An antibody at this site has to cover exposed nonpolar side chains on a small strand surface, accommodate the charged and polar groups around them, and meet a glycine-rich tail that offers little besides backbone. The target is a bacterial molybdopterin synthase sulfur carrier subunit, and the binder is an antibody Fv. All structures and binding outcomes here are computational predictions, not measurements.

Target sequence: MPEVTLRLYSVLREIVGEGKIIMNVPEGSSVKELIRSLFDQYKEKFIERYGSLFKKKNMEERFLVFINNNPISSLNGFETKLKDKDKVEILEPISGG

Starting heavy and light chains: VH: EVKLLESGPGLVQPSQTLSLTCTVSGFTGRLYTDSWVRQPPGKGLEWIAAINFDGNTYYNSALKSRLSINRDTSKSQVFLKMNSLQTEDTAIYFCTRTDLQTGGSYWGPGTMVTVSS VL: DIQMTQSPPSLSASLGDKVTITCQASQDIVLMLAWYQQKPGKAPRQLIRYANVLSLGTPSRFSGSGSGRDFSFSISNVASEDIASYYCLQPFGLSTFGAGTKLEIK

Here is the predicted structure of the unmutated complex.
């Protein structure tokens, strides 16, 4: 199983309680699936923070993701597949706030 | 093609209220921020206000008491009001949209505002 | 507010030189930094986003690097059309610009 290092910032760091975690993901997992697993694991805190927005389709699209210093918009977006030893940074991009 | 265009009064007097409009066309993203940036003659860029796609507003702390940013999403327009104008508010005012998913930024050509009696 | 310390305030270069401009953020902004070029009388043009990603139409002689608090912008093989002012911008939280760097060709 690929092992990835997540670095979490701002809201995500507060929800998870840590700024860095190590996760093992199923072979062929996408960024979308990784983010949804975080949503499931910390569901109560995500609901507390986002309320009804948390239930919206494509909630993961609120988050900016870098893999090895590359934004996923330069890769395959949220369908980008994770590889062993990937360094994944996730944050909510908020301009001015 | 994404295009932004500012419109404003050009010349205004001190103590008056500035009203600027930015019209955006050709943008297809869902997650974006619209901002106003000004540049006094011969000086650097100063970010002054923003409104996110979700309606949240943000203001430069030094100017916040005089600023209001609003929008009309049905017309793809963003508005800036600045009260109690002073001569040091003379600047070129730009509007800009940042796509929060790609990081790409789009700018209007700017509109000159001169505050003079 | 996040402060951006940009240096140097001005540069003089010969054609073909490599020049480097730096920005330091007052707190960790991850990769949330863009570099802008502005020619006199024109709107700013984004050259680089997310610290190191070339924006559409940016020549490959432009590059960016850094993360966290320390960021660099370089122009290799400086050309006459690169005469401009350059600004870093952090859009994280309340957006802020660096003070700018004026590039001249001697």

Numbering is sequential along each chain. Binder residues are labelled heavy or light, and all others belong to the target. At the start, light Val30, Leu31, Met32 and Tyr50 cover a patch including target Tyr9, Leu64, Phe66, Pro71 and Leu91, while heavy Arg30 forms a salt bridge with target Glu61. Each design is compared with the reference, the highest-ranked sequence up to that point.

## Design 1

Light Gly93→Ala, in CDR-L3, ranks higher and becomes the reference. The glycine only grazes target Ile94, and the alanine adds a faint contact with Ser95. Heavy Leu100 also settles against target Pro93. The methyl group may help by restricting the loop, since its own contacts are slight.

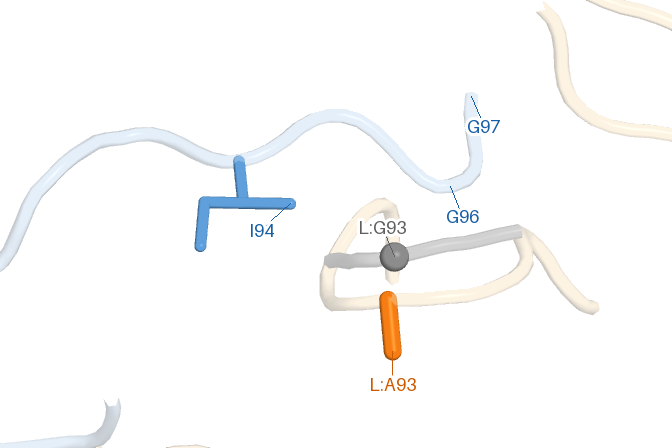
Light Gly93→Ala beside target Ile94, Gly96 and Gly97, with the old side chain gray, the new one orange and target residues blue. Throughout, dashed lines are the polar contacts of just the one model drawn; the text goes by what most predictions agree on, which may be fewer bonds.

## Design 2

Heavy Thr102→Ile, in CDR-H3, is predicted to be tolerated, with no clear gain, so the reference stays. Either side chain just brushes target Ser73, suggesting little dependence on the hydroxyl. Elsewhere, heavy Asn52 gains target Ile94 and light Met32 gains Phe66, while light Val30 loses Leu91.

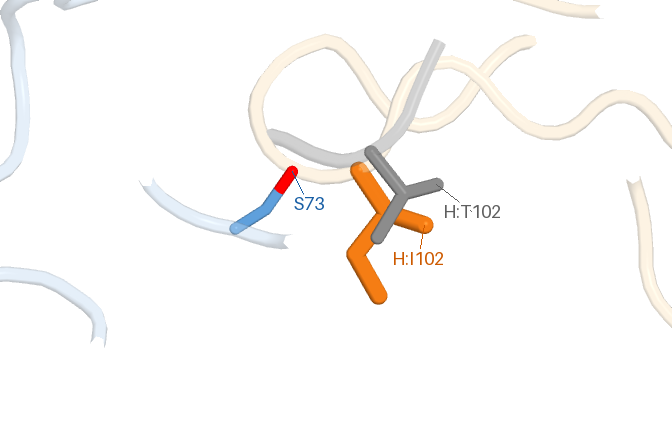
Heavy Thr102→Ile near target Ser73.

## Design 3

Heavy Leu31→Phe with heavy Thr102→Val is strongly disfavored by the calculation and is dropped. In the reference, the leucine in CDR-H1 lies at the fringe of target Glu61 and Arg62, and the threonine at the fringe of Ser73. The variant cannot be placed reliably. Because isoleucine is tolerated at heavy 102, the bulky phenylalanine is the likelier cause, though it is not tested alone.

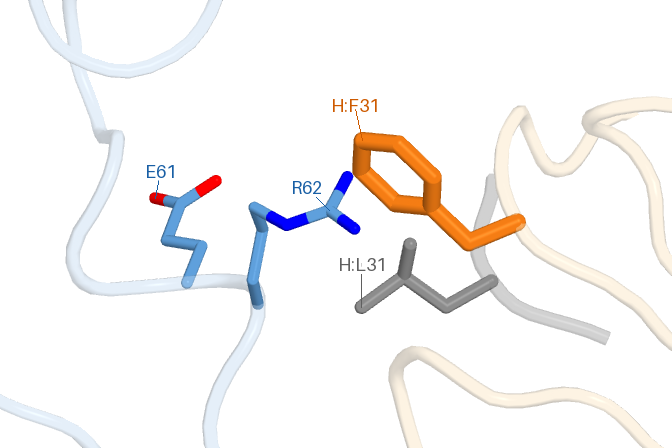
Heavy Leu31→Phe near target Glu61 and Arg62, with the variant laid onto the earlier design's pose.

## Design 4

Light Leu94→Ile is predicted to bind more weakly and is not kept. Neither the reference's leucine nor the isoleucine maintains contact with the target from this CDR-L3 position. Heavy Gln101, however, loses its hydrogen bond to the backbone of target Glu61. Any effect is presumably indirect, and the local contacts do not explain it.

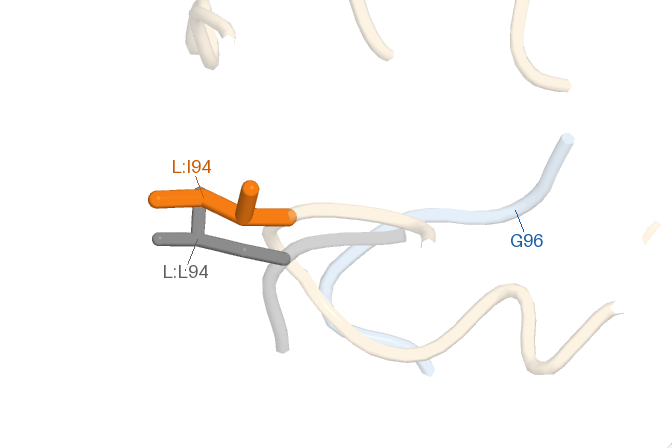
Light Leu94→Ile near target Gly96.

## Design 5

Heavy Tyr58→Asn with light Asn52→Tyr ranks far lower, leaving the reference in place. In CDR-H2, the asparagine keeps the tyrosine's contact with target Ser95 and adds a hydrogen bond to the Gly97 backbone. In CDR-L2, the new tyrosine retains the bond to the target Asn69 backbone and adds one to Asn70. Light Val30 loses target Leu91. Exposed hydrogen bonds compete with water and may be worth little, but these contacts hardly account for so large a fall.

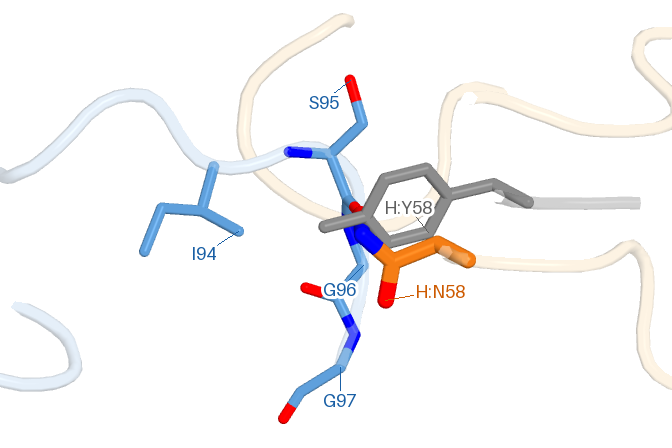
Heavy Tyr58→Asn beside target Ile94, Ser95, Gly96 and Gly97.

## Design 6

Light Leu31→Asp with light Pro91→Val is predicted to be severely damaging and is discarded. The leucine in CDR-L1 rests against target Phe66 and Asn69, while the proline in CDR-L3 skims the tail from Ser95 to Gly97. No dependable complex emerges. Burying a carboxylate against an aromatic ring could be costly, as could losing proline's constraint on the loop.

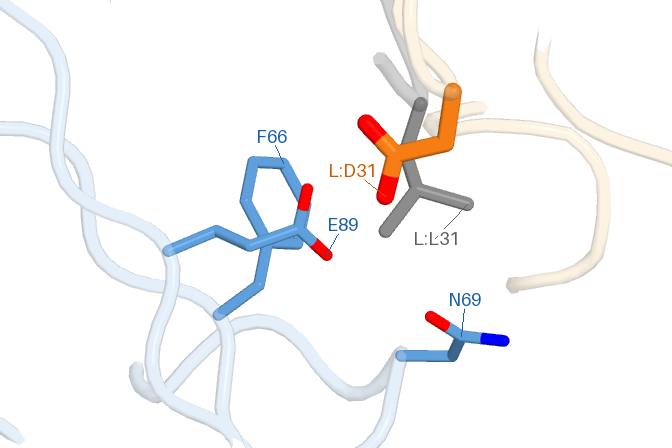
Light Leu31→Asp near target Phe66, Asn69 and Glu89, with the variant laid onto the earlier design's pose.

## Design 7

The calculation heavily disfavors light Tyr50→Gly with light Pro91→Ser, and the reference holds. The tyrosine in CDR-L2 spans target Leu64, Phe66 and Pro71, a nonpolar surface that glycine has no side chain to cover. The variant's position is uncertain. Removing the ring is a plausible cause, although the proline is lost here too.

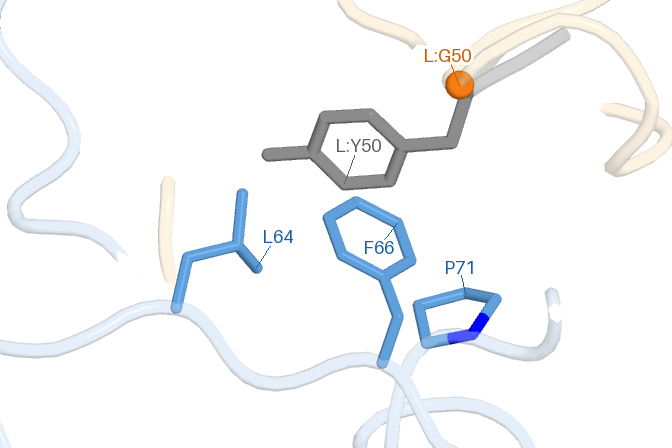
Light Tyr50→Gly by target Leu64, Phe66 and Pro71, with the variant laid onto the earlier design's pose.

## Design 8

Light Tyr50→Arg alone ranks far lower and is not carried forward. The fit against target Leu64, Phe66 and Pro71 gives way to a complex that cannot be modelled with confidence. This isolates the position: a flexible, charged side chain appears to be a poor substitute for a ring on this nonpolar surface.

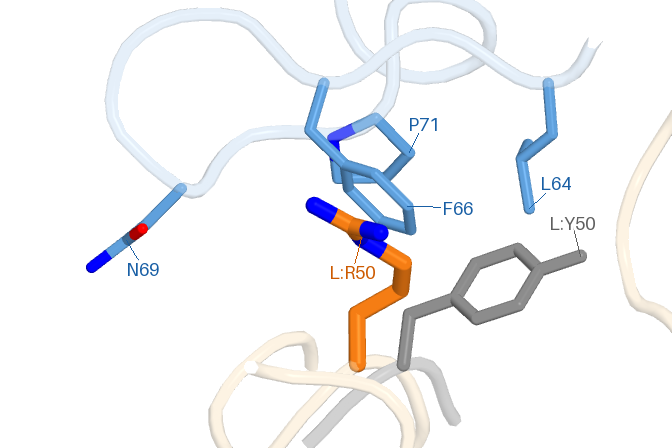
Light Tyr50→Arg by target Leu64, Phe66, Asn69 and Pro71, with the variant laid onto the earlier design's pose.

## Design 9

Light Val30→Ala with light Phe92→Asp is predicted to bind much more weakly and is set aside. Both original residues contact target Leu91. The alanine reaches only Tyr9, and the aspartate merely grazes Ser10. Heavy Gln101 also loses its backbone hydrogen bond to target Ser73. Gains elsewhere, including a salt bridge from light Asp28 to target Arg7, seem unable to make up for the lost cover on Leu91.

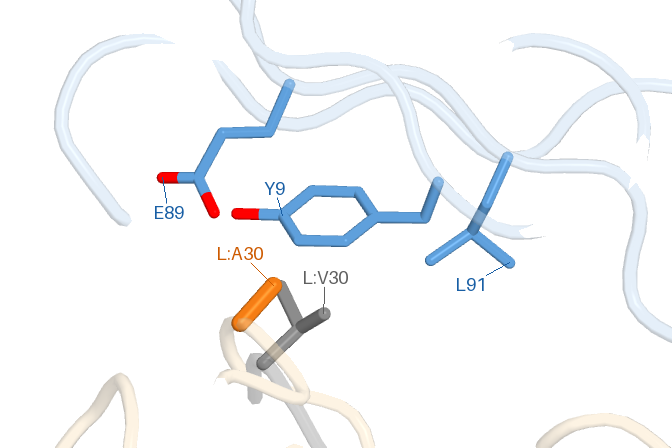
Light Val30→Ala beside target Tyr9, Glu89 and Leu91.

## Design 10

Heavy Gly29→Ala with light Ala93→Ile is favored by the calculation, and both edits enter the reference. Heavy 29, in CDR-H1, has no lasting target contact in either form. Light 93 shifts its faint contacts from target Ile94 and Ser95 to Ser95, Gly96 and Gly97, and light Val30 gains Glu89. Both edits could restrict their loops, but their contributions cannot be separated.

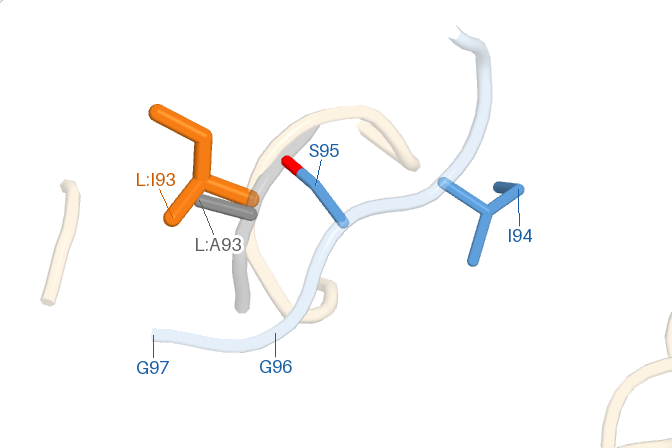
Light Ala93→Ile beside target Ile94, Ser95, Gly96 and Gly97.

## Design 11

Heavy Thr33→Gly with heavy Asp54→Leu is predicted to be highly damaging, so neither is kept. The aspartate in CDR-H2 forms a salt bridge with target Arg62, which leucine can only brush. Heavy 33, in CDR-H1, trades a marginal contact with target Ile94 for one with Gly96, and heavy Leu31 loses Glu61. New hydrogen bonds to the tail, from heavy Tyr58 and light Pro91, apparently do not offset these losses.

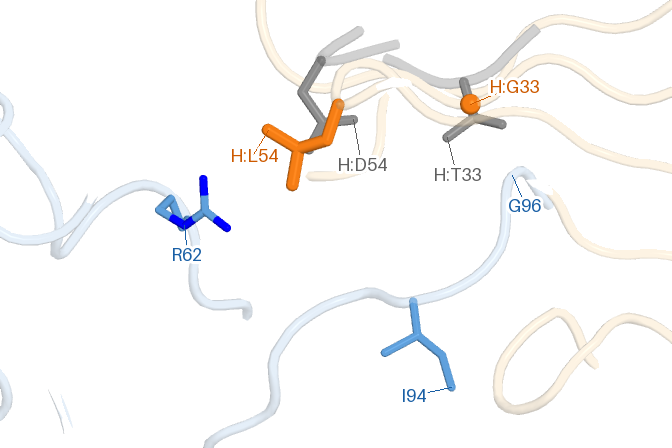
Heavy Asp54→Leu and Thr33→Gly near target Arg62, Ile94 and Gly96.

## Design 12

Heavy Gln101→Asn with light Phe92→Ser ranks far below the reference and is dropped. The glutamine in CDR-H3 hydrogen-bonds to the backbone of target Glu61 and Phe63, bonds to Ser73 through its own backbone, and lies against Phe78. The phenylalanine contacts target Leu91 and shares a backbone hydrogen bond with Ser95. The variant has no reliable placement. Asparagine may be too short for that network, and serine too small to replace the ring.

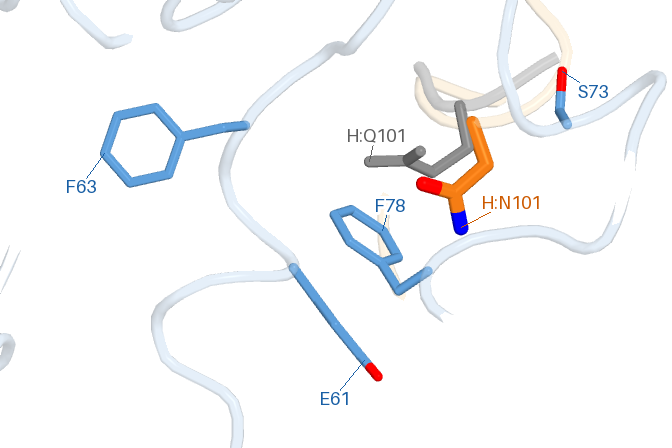
Heavy Gln101→Asn among target Glu61, Phe63, Ser73 and Phe78.

## Design 13

Light Leu31→Phe with light Tyr50→Phe is predicted to bind more weakly, and the reference stands. Light Phe50 still covers target Leu64, Phe66 and Pro71, while light Phe31 keeps Phe66 and Asn69 and adds Glu89. Light Val30 loses Glu89, and light Asn52 loses its bond to the target Asn69 backbone. Keeping a ring at light 50 may explain why the fall is milder than with glycine or arginine. Either the missing hydroxyl or crowding at light 31 could cause it.

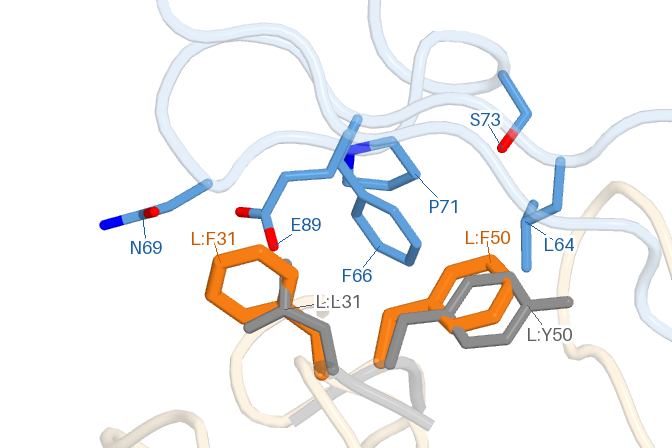
Light Tyr50→Phe and Leu31→Phe against target Leu64, Phe66, Asn69, Pro71 and Glu89.

## Design 14

Light Asp28→Leu with light Phe92→Leu is strongly disfavored by the calculation and is not retained. Light 28, in CDR-L1, remains at the edge of target Tyr9. Light 92 loses both target Leu91 and the backbone bond with Ser95, leaving a glancing contact with Ile94. Nonpolar character alone may therefore be insufficient there, though the other edit could contribute.

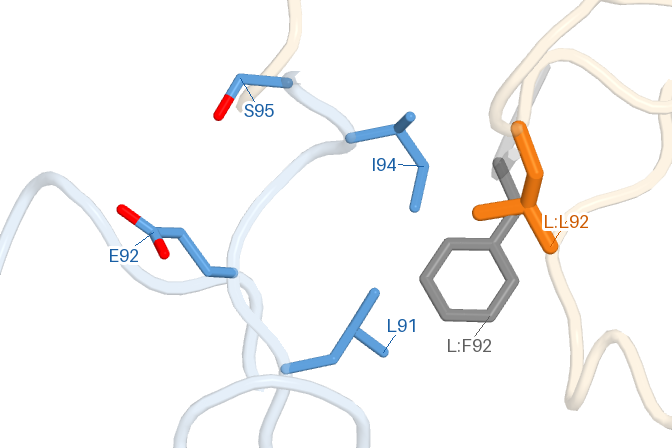
Light Phe92→Leu near target Leu91, Glu92, Ile94 and Ser95.

## Design 15

Heavy Asp54→Ile with light Val30→Leu ranks much lower and is discarded. The first edit removes the charge that pairs with target Arg62, and the second enlarges a side chain fitted against Tyr9, Glu89 and Leu91. The calculation finds no trustworthy arrangement, so the lost salt bridge and possible crowding both remain candidate causes.

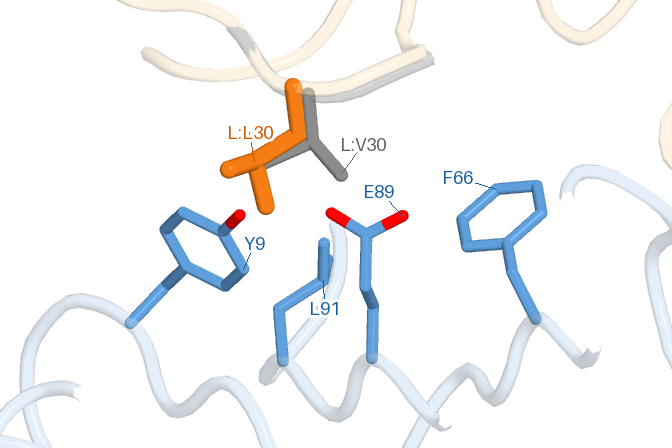
Light Val30→Leu by target Tyr9, Phe66, Glu89 and Leu91, with the variant laid onto the earlier design's pose.

## Design 16

Heavy Asn52→Trp with light Phe92→Asn is predicted to bind far more weakly, leaving the reference unchanged. The tryptophan in CDR-H2 lies against target Pro93 and Ile94, where asparagine only skims Ile94, and heavy Phe53 also gains Ile94. Light 92, however, loses all persistent contact. Heavy Asp54 loses its salt bridge to target Arg62, heavy Leu31 loses Glu61, and light Met32 loses Leu91. Extra contact with the tail seems to come at the expense of the target's folded body.

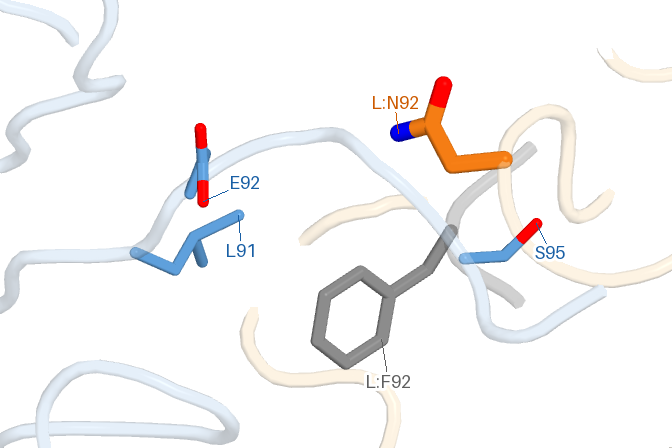
Light Phe92→Asn near target Leu91, Glu92 and Ser95.

## Design 17

Heavy Thr33→Val with heavy Leu100→Ile is predicted to be highly advantageous and becomes the reference. Valine grazes target Ile94 as threonine does, and isoleucine in CDR-H3 keeps leucine's contacts with Pro93 and Ile94. Around them, heavy Asn52 and Phe53 close onto target Ile94, and heavy Phe53 also meets Arg62. Heavy Tyr58 gives up target Ser95, and light Phe92 gives up Leu91. The pair may create a snugger, less polar pocket for Ile94, but neither edit can be credited alone.

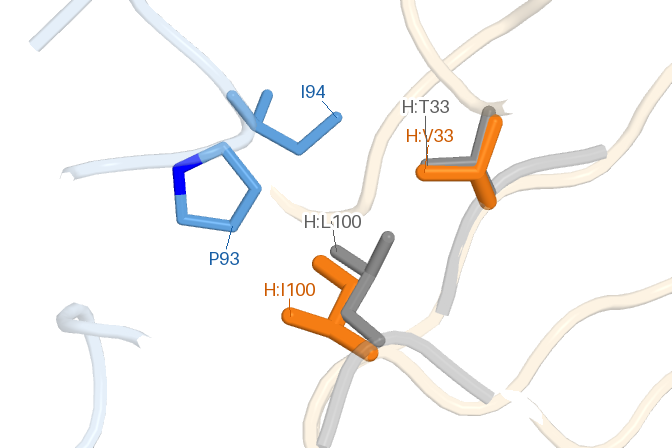
Heavy Leu100→Ile and Thr33→Val beside target Pro93 and Ile94.

## What this target wants

Design 17 is the best overall, ranking far above the start with a confidently predicted interface. It carries heavy Gly29→Ala, Thr33→Val and Leu100→Ile, and light Gly93→Ile by way of alanine.

Final heavy and light chains: VH: EVKLLESGPGLVQPSQTLSLTCTVSGFTARLYVDSWVRQPPGKGLEWIAAINFDGNTYYNSALKSRLSINRDTSKSQVFLKMNSLQTEDTAIYFCTRTDIQTGGSYWGPGTMVTVSS VL: DIQMTQSPPSLSASLGDKVTITCQASQDIVLMLAWYQQKPGKAPRQLIRYANVLSLGTPSRFSGSGSGRDFSFSISNVASEDIASYYCLQPFILSTFGAGTKLEIK

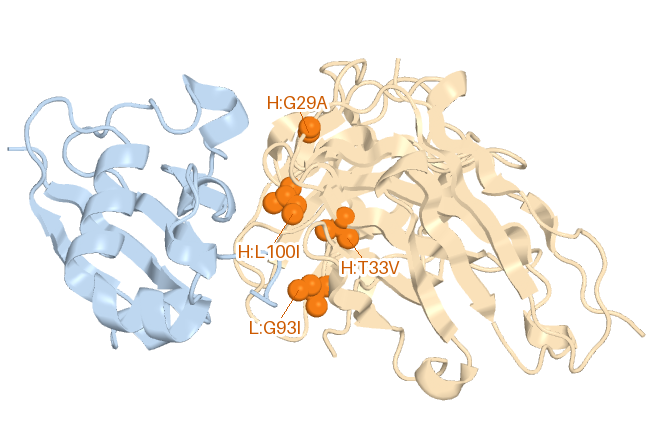
The final complex, with the target pale blue, the binder pale orange and side chains that differ from the start as orange spheres.

The predictions favor nonpolar cover over the target's strands: an aromatic ring at light 50 against Leu64, Phe66 and Pro71, flanked by light Val30, Leu31 and Met32. At the tail they favor heavy Val33 and Ile100 together, with heavy Asn52, heavy Phe53 and light Ile93 around target Ile94. Light 92 appears to need phenylalanine, which ends up against target Pro93, although every replacement comes with a second edit.

The favored designs also keep specific polar partners: heavy Arg30 for target Glu61, heavy Asp54 for Arg62, heavy Gln101 for the backbone of Glu61 and Phe63, and light Asn52 for the Asn69 backbone. The predictions argue against charge or lost bulk over the nonpolar patch, nonpolar replacements for heavy Asp54, and changes to light Pro91, though most of that evidence comes from paired edits. They favor modest, mostly nonpolar changes that preserve these anchors over extra hydrogen bonds or large new rings.